The starting design is a nanobody aimed at a DUF2185 domain-containing protein from a Chloroflexota bacterium.

Target: MGSKQQRWPFPVGPDARAATTKRIVHEGHPILAVVHDIDGDWEFIDNGPLELDDLMLVHLAHIVEHYPEVIEFADLPPGWEARRVDATSDWRRSPLTVEPN

Starting nanobody: QVQLQESGGGLVQPGGSLRLSCAASGFTVSTYNMGWFRQAPGKEREFVAASIPRRGIPNYADSVKGRFTISTDNAKNTVYLQMNSLNSGDTAVYYCAADPSGSIMFFLPEAYDYWGQGTQVTVSS

Predicted structure:
């Protein structure tokens, strides 16, 4: 919440852990969903598999540095997500639902 | 009030099988991430298996793949862990856990808000 020239836009610090995929970090796959869960944690995922071996934790600053488009979602409330179909599609914001059907 | 109660633990010989149950109340098991974790003496709690409704496909730790199966019975609001081909490395207290947020970090204990009291599984030679 500081008032510096380069304000950090997220409600948690740049060293906060974020969940993401190895495909995003190592292979440059586009981020297709940004999730701010009800516990205040941040997730940045693609549409690929989300098995244990696909996932990794990074510092939130790493995501912002390499995918600055996620800054648009720093105001996403807890319990909400933003999703797009592909890298060239518009984002849509919605509450997370625990009802998958 | 959310509650989880594990049952089905016990003593089993190597190569044997057990089925653990986690009866849930206060929520519908099909709507939360449901996880099984285990803790051996002197070790940290480790991920075993998770049911992840948003993805539809359960996930397993490498050490249990092919031997353990997680499943749900929505009519009984119960999650099961079928454990086959048990070995001494499977000896632990097994915990059921629930995560209403649906975190993709389903393998981390801190992703889960609700925990059962645990059930002991002992594989004796």
């Amino acid at each position: 919440m500081g008032s510096k020239q380069q304000r950090w836009p997220f409600p948690v610090g740049p060293d906060a852990r974020a969940a993401t995929t190895k495909r995003i970090v190592h292979e440059g796959h586009p981020i297709l969903a940004v999730v701010h869960d009800i516990d205040g944690d941040w997730e940045f995922i693609d549409n690929g598999p989300l098995e244990l071996d696909d996932l990794m934790l990074v510092h939130l600053a790493h995501i912002v540095e390499h995918y600055p488009e996620v800054i648009e979602f720093a105001d996403l409330p807890p319990g909400w997500e933003a999703r797009r179909v592909d890298a060239t599609s518009d984002w849509r914001r919605s509450p997370l639902t625990v009802e998958p059907n | 009030q959310v509650q989880l109660q594990e049952s089905g633990g016990g003593l089993v010989q190597p190569g044997g099988s057990l089925r653990l149950s986690c009866a849930a109340s206060g929520f519908t098991v099909s709507t939360y991430n449901m996880g099984w974790f285990r803790q051996a003496p002197g070790k940290e709690r480790e991920f075993v298996a998770a049911s992840i409704p948003r993805r539809g496909i359960p996930n397993y730790a490498d050490s249990v793949k092919g031997r353990f199966t997680i499943s749900t019975d929505n009519a009984k609001n119960t999650v099961y862990l079928q454990m086959n081909s048990l070995n001494s490395g499977d000896t632990a207290v097994y915990y059921c856990a629930a995560d209403p947020s649906g975190s993709i970090m389903f393998f981390l204990p801190e992703a889960y808000d609700y925990w059962g009291q645990g059930t002991q599984v002992t594989v004796s030679s």

Residues are numbered sequentially along each chain, not by an antibody scheme. Every structure and every effect on binding described here comes from computation, not experiment.

The nanobody sits mainly on its CDR3 loop, where Ile104, Met105, Phe106 and Phe107 cover a strand and helix surface formed by the target's Ala19, Glu43, Leu52, Leu55 and Leu57. From CDR2, Arg55 rests against target Leu50, and Asn59 hydrogen-bonds to the backbone of target Leu52. Each variant is built on the incumbent, the best design so far, and compared with it.

## Aspartate at 103

How does p.Ser103Asp, in CDR3, fare? It comes out behind in the prediction. The original serine only grazes the target's Asp37 and Glu43, and the variant cannot be placed reliably. A carboxylate beside those acids would probably be repelled. The starting design remains the incumbent.

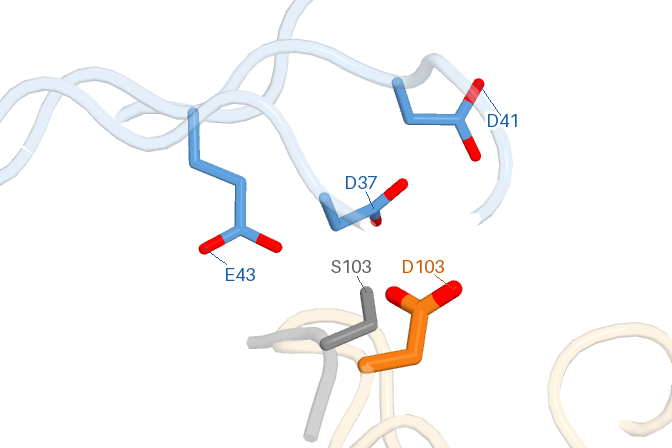
The p.Ser103Asp site near target Asp37, Asp41 and Glu43, with the old side chain gray, the new one orange and target residues blue. Each close-up shows one of several predicted models, with close polar atoms joined by dashes; the text goes by what most predictions agree on, which may be fewer bonds.

## The CDR3 phenylalanines

What follows from combining p.Phe106Tyr and p.Phe107Glu? The modelled interaction gets much weaker, and both are dropped. Both phenylalanines lie against target Leu55, and Phe107 also meets target Leu52; the variant has no dependable pose. A charge on this greasy patch is a plausible cause, but the two mutations are not tested apart.

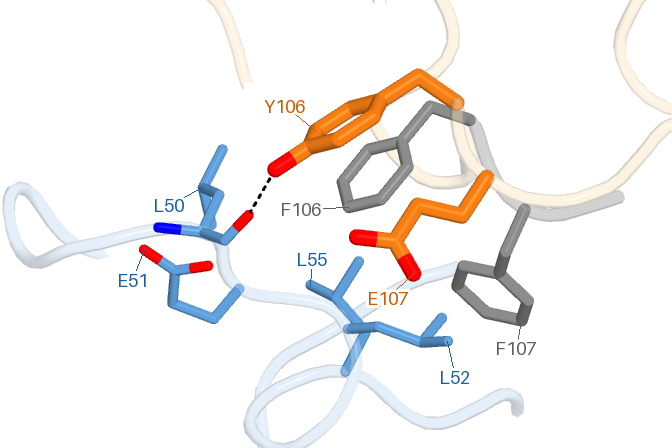
Mutations p.Phe106Tyr and p.Phe107Glu beside target Leu50, Glu51, Leu52 and Leu55.

## Threonine at 103

What does p.Ser103Thr do in CDR3? It is predicted to be tolerated, with no real change. Where serine brushes the target's Asp37 and Glu43, threonine hydrogen-bonds to Glu43. A small neutral hydroxyl seems to suit these acidic surroundings, yet the added bond brings no evident gain, so serine stays.

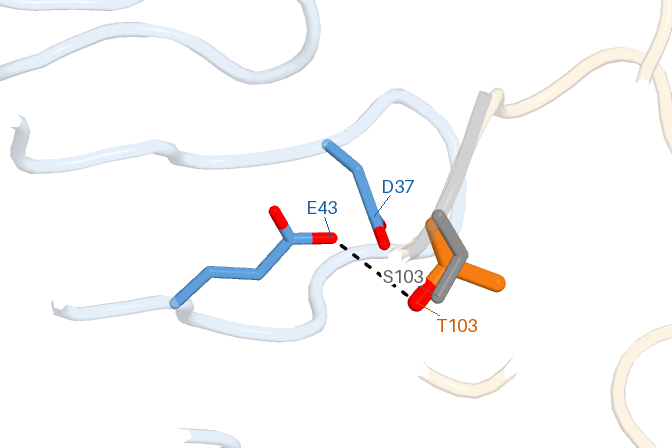
The p.Ser103Thr site with target Asp37 and Glu43.

## Arginine at 105

Where does p.Met105Arg, also in CDR3, leave the design? It comes out ahead in the prediction and becomes the incumbent. Methionine lies against the target's Ala19, Leu55 and Leu57. Arginine instead hydrogen-bonds to the backbone of target Arg17 and leans on target Asp41, while binder Thr31 loses touch with target Glu99. A long, positive hydrogen-bond donor probably suits this acidic edge of the hydrophobic patch.

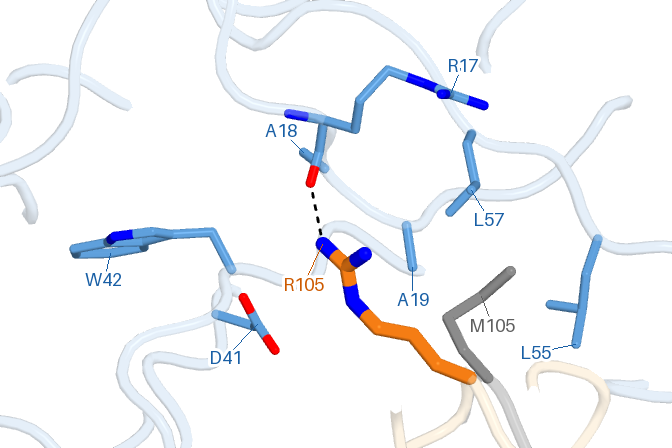
Mutation p.Met105Arg among target Arg17, Ala19, Asp41, Leu55 and Leu57.

## Positions 55 and 105

What happens when p.Arg55Trp in CDR2 accompanies p.Arg105Met in CDR3? The modelled interaction gets weaker, and the incumbent stands. Tryptophan keeps the contact with target Leu50, adds target Ile45 and removes a positive charge near target Arg83. Methionine touches the target's Arg17, Ala18, Ala19 and Leu57 but gives up the backbone hydrogen bond and the Asp41 contact. That loss fits the previous result, though the tryptophan's own effect is unknown.

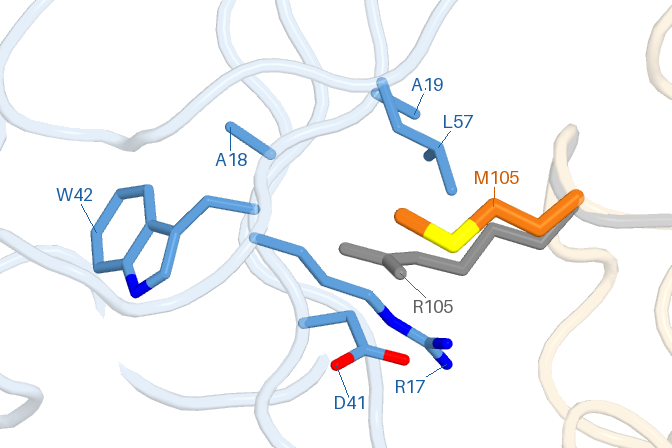
The p.Arg105Met site with target Arg17, Ala18, Ala19, Asp41 and Leu57.

## Positions 103 and 107

How do p.Ser103Tyr and p.Phe107Leu perform together in CDR3? The pair is predicted to be severely damaging and is discarded. In the incumbent, Ser103 skims the target's Asp37 and Glu43, and Phe107 covers its Leu52 and Leu55. The variant's placement is uncertain. Tyrosine might crowd its site or leucine might underfill its own; this variant alone cannot say.

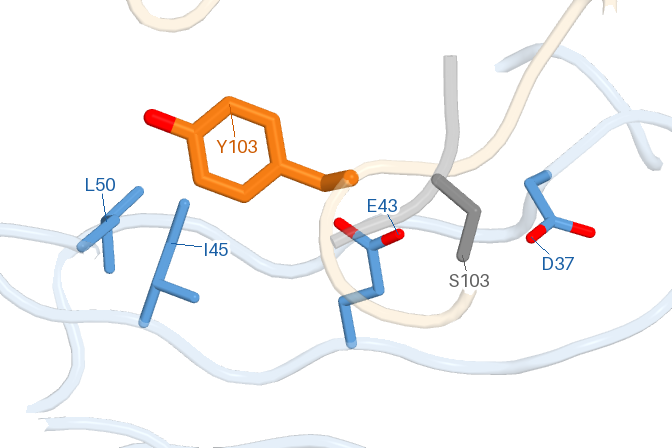
Mutation p.Ser103Tyr, overlaid on the incumbent's pose, near target Asp37, Glu43, Ile45 and Leu50.

## Positions 31, 54 and 59

What comes of p.Thr31Ala in CDR1 with p.Arg54Pro and p.Asn59Glu in CDR2? This variant falls far behind in the prediction, and none of it is kept. Binder Thr31 and Arg54 make only glancing contacts around target Val98, whereas Asn59 rests on target Glu51 and bonds to the Leu52 backbone. No trustworthy pose emerges afterwards. Glutamate could repel Glu51 and proline could distort the loop, but neither is isolated.

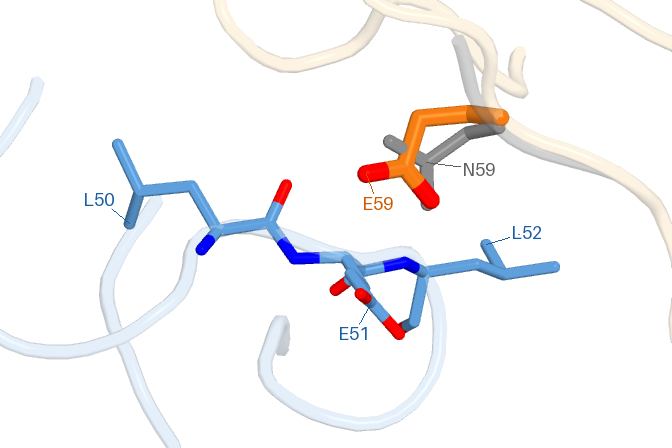
Mutation p.Asn59Glu, overlaid on the incumbent's pose, beside target Leu50, Glu51 and Leu52.

## Positions 103 and 106

What is the effect of p.Ser103Gly plus p.Phe106Leu in CDR3? The modelled interaction weakens sharply, so the incumbent is unchanged. Binder Phe106 now reaches both Leu52 and Leu55 of the target, while Ser103 only grazes it. The variant does not settle into a reliable position. Glycine may loosen the loop, leucine may cover less than the ring, or both.

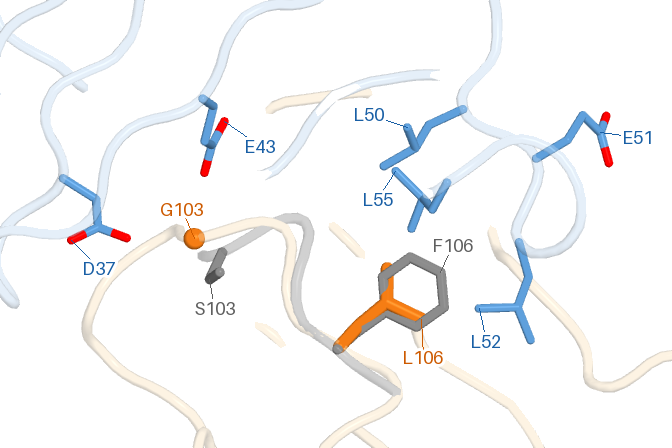
Mutations p.Phe106Leu and p.Ser103Gly with target Asp37, Glu43, Leu52 and Leu55.

## Leucine at 107

How does p.Phe107Leu fare by itself? It is predicted to be highly damaging and is rejected. The ring's contacts with target Leu52 and Leu55 give way to an uncertain pose. Leucine is hydrophobic too, so the site apparently needs the size or flat shape of an aromatic ring. This mutation could by itself account for the result of its earlier pairing with p.Ser103Tyr.

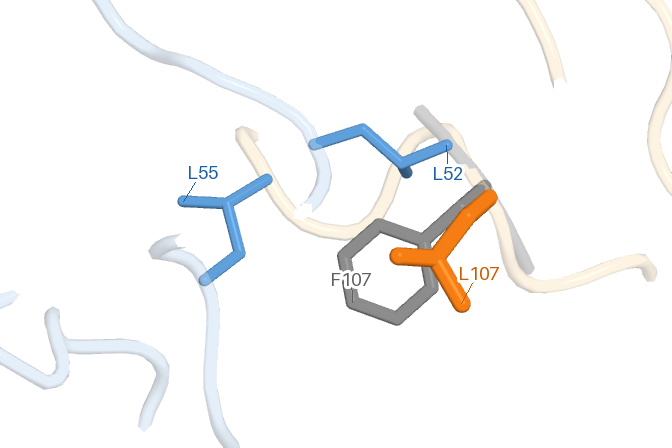
The p.Phe107Leu site with target Leu52 and Leu55.

## Positions 31, 105 and 107

Where do p.Thr31Leu in CDR1 and p.Arg105Thr and p.Phe107Met in CDR3 lead? Together they come out far behind in the prediction and are set aside. Threonine is probably too short to reproduce Arg105's bond to the target's Arg17 backbone, and methionine offers no ring to target Leu52 and Leu55. Binder Thr31 had only brushed target Val98. With three mutations and no credible pose, the loss cannot be apportioned.

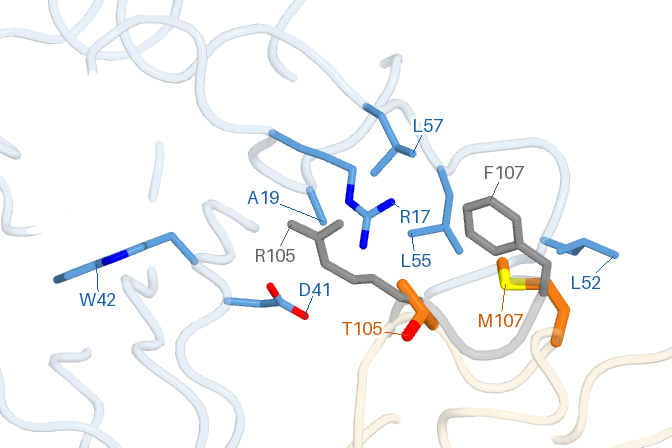
Mutations p.Arg105Thr and p.Phe107Met near target Arg17, Asp41, Leu52, Leu55 and Leu57.

## Positions 99 and 107

What results from p.Asp99Ser with p.Phe107Tyr in CDR3? The modelled interaction gets stronger, making this variant the incumbent. Binder Asp99 sat near target Asp39, and serine removes that pairing of negative charges without making a lasting contact. Tyrosine preserves the ring against target Leu52 and Leu55. Nearby, binder Pro100 gains target Ile38, and Phe106 loses target Leu52. Relieved repulsion is a reasonable explanation, but credit belongs to the pair.

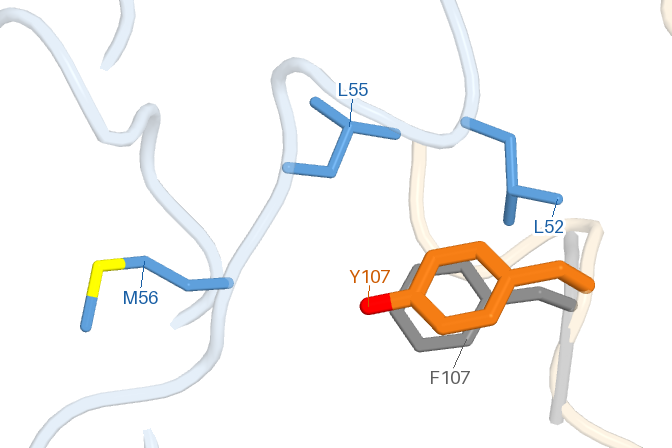
The p.Phe107Tyr site with target Leu52, Leu55 and Met56.

## Positions 33, 54 and 58

How does the design respond to p.Asn33Ser in CDR1 with p.Arg54Ser and p.Pro58Ile in CDR2? The combination is predicted to be advantageous, and all three are carried forward. Binder position 33 has no stable contact before or after. Ser54 gives up the salt bridge to target Glu43 and the contact with target Leu96 that arginine makes in the incumbent, and Ile58 just reaches target Glu51.

The gains appear at other binder residues: Ile57 meets target Leu50, Asn59 hydrogen-bonds to target Glu51, and Arg105 touches target Leu57. Meanwhile, binder Arg55 leaves the target's Leu50 and Arg83, and binder Pro100 leaves its Ile38. CDR2 may have reseated, though no single mutation can be credited.

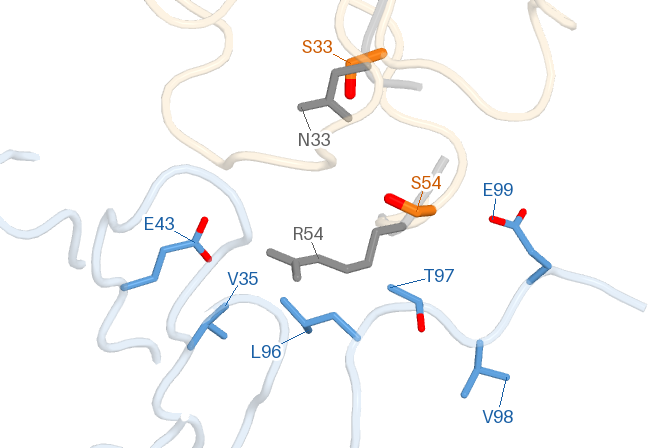
Mutations p.Arg54Ser and p.Asn33Ser with target Val35, Glu43 and Leu96 through Glu99.

## Valine at 52

What does p.Ile52Val do in CDR2? The prediction stays about level, and isoleucine is retained. Neither side chain makes lasting contact with the target, which may be why losing a methyl group matters little. A salt bridge appears between binder Glu110 and target Arg17, without evident benefit.

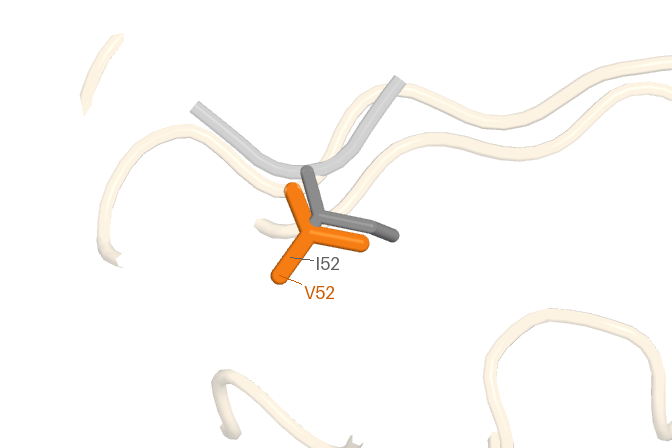
The p.Ile52Val site, with no target residue near enough to draw.

## Serine at 28

How does p.Thr28Ser, in CDR1, compare? It is predicted to be tolerated but no better, so the incumbent stays. Neither residue consistently touches the target, and a conservative swap outside the interface would be expected to do little.

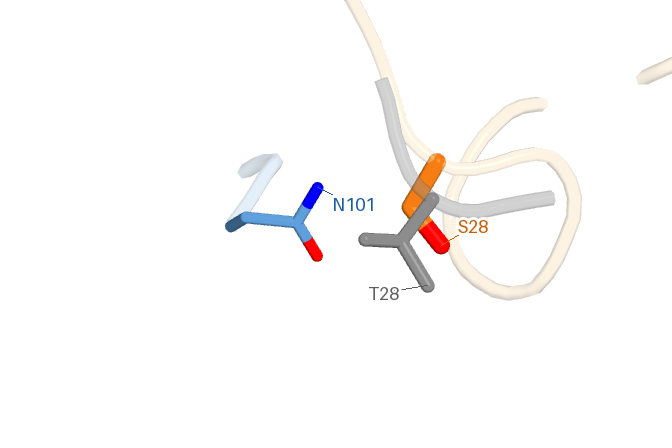
The p.Thr28Ser site with target Asn101.

## Alanine at 102

What follows from p.Gly102Ala in CDR3? The modelled interaction is essentially unchanged, and glycine is kept. Both residues only skim target Glu43. Binder Ser101 gains a hydrogen bond to target Asp39, while binder Arg55 again nears the positive Arg83 of the target; these shifts may offset each other.

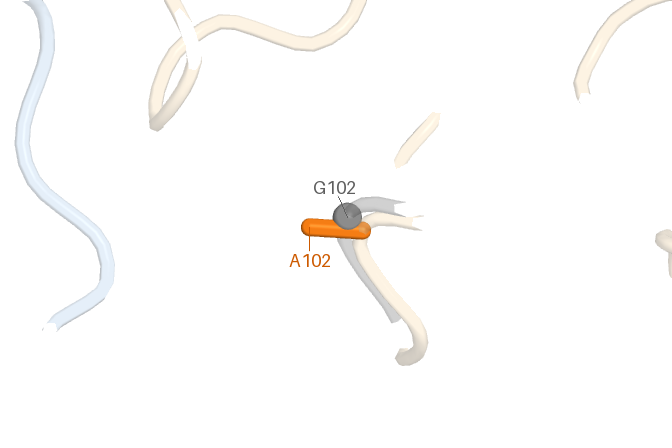
The p.Gly102Ala site, shown without target residues because none is close enough.

## Leucine at 104

How does p.Ile104Leu fare in CDR3? It comes out behind in the prediction and is not adopted. Isoleucine fits against the target's Ala19, Glu43 and Leu55. Leucine keeps the Glu43 contact and the backbone hydrogen bond to it, but trades Ala19 and Leu55 for Ile45. Isoleucine's branching probably matches this surface better, and a new bond from binder Ser101 to target Asp39 does not compensate.

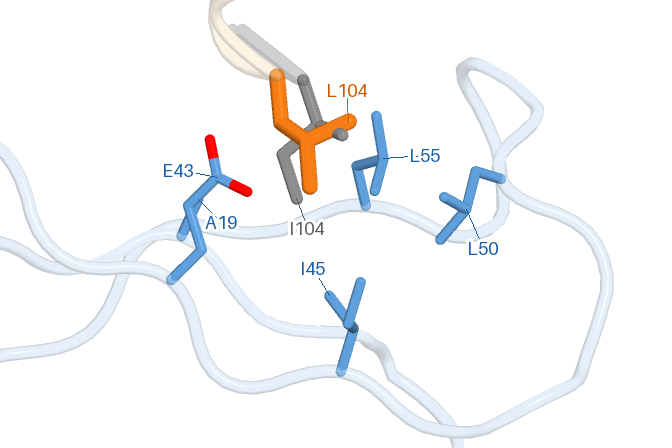
Mutation p.Ile104Leu among target Ala19, Glu43, Ile45, Leu50 and Leu55.

## Valine at 57

What is the effect of p.Ile57Val in CDR2? The modelled interaction gets weaker, so isoleucine stays. It lies firmly against target Leu50, which the shorter valine scarcely reaches, and binder Arg105's added contact with target Ala19 does not make up the difference. Unlike at binder position 52, the missing methyl group here seems to be part of the interface.

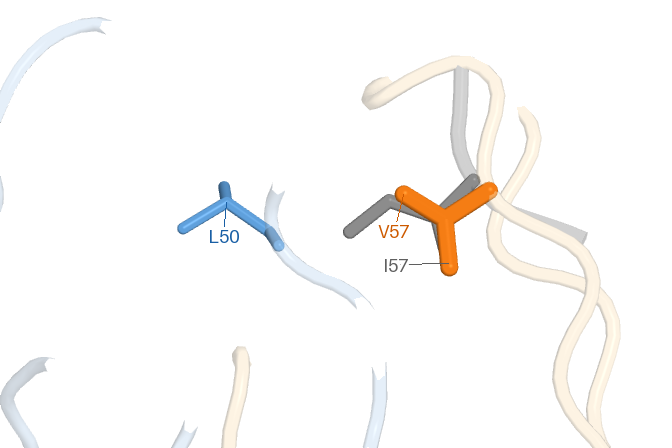
The p.Ile57Val site beside target Leu50.

## The design and its target

The best design overall carries p.Asn33Ser, p.Arg54Ser, p.Pro58Ile, p.Asp99Ser, p.Met105Arg and p.Phe107Tyr. It comes out far ahead of the start in the prediction, with a confidently modelled interface.

Final nanobody: QVQLQESGGGLVQPGGSLRLSCAASGFTVSTYSMGWFRQAPGKEREFVAASIPSRGIINYADSVKGRFTISTDNAKNTVYLQMNSLNSGDTAVYYCAASPSGSIRFYLPEAYDYWGQGTQVTVSS

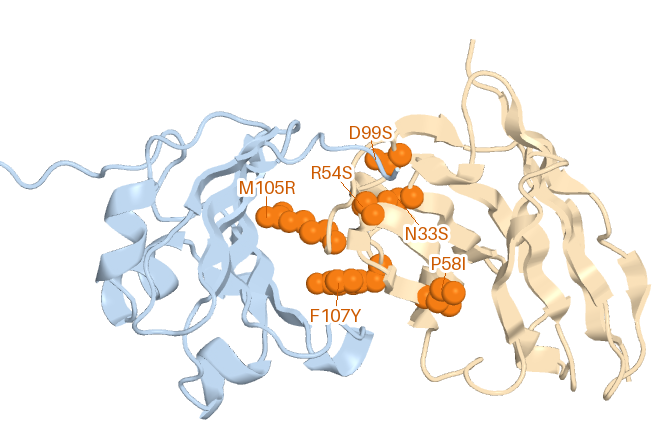
The whole final complex, with the target pale blue, the binder pale orange and side chains that differ from the start as orange spheres.

The predictions favor a well-fitted hydrophobic centre on CDR3. Binder position 107 needs an aromatic ring, phenylalanine or tyrosine, over target Leu52 and Leu55. Position 104 prefers isoleucine against target Ala19, Glu43 and Leu55. Phe106 also covers target Leu55, though it is never changed alone. At 105, arginine is favored over methionine and reaches the target's Arg17 backbone and Asp41.

In CDR2, the models favor isoleucine at 57 against target Leu50. The final design also uses Asn59 to hydrogen-bond to target Glu51 and the Leu52 backbone, Arg55 to form a salt bridge with target Glu43, and framework Phe47 to touch target Leu52.

The predictions argue against dropping the ring at 107, shortening 57 or reshaping 104, and against negative charge facing the target's acidic residues, most clearly at 103 and possibly at 99. Serine or threonine suits 103, while conservative swaps at binder positions 28, 52 and 102 make little predicted difference.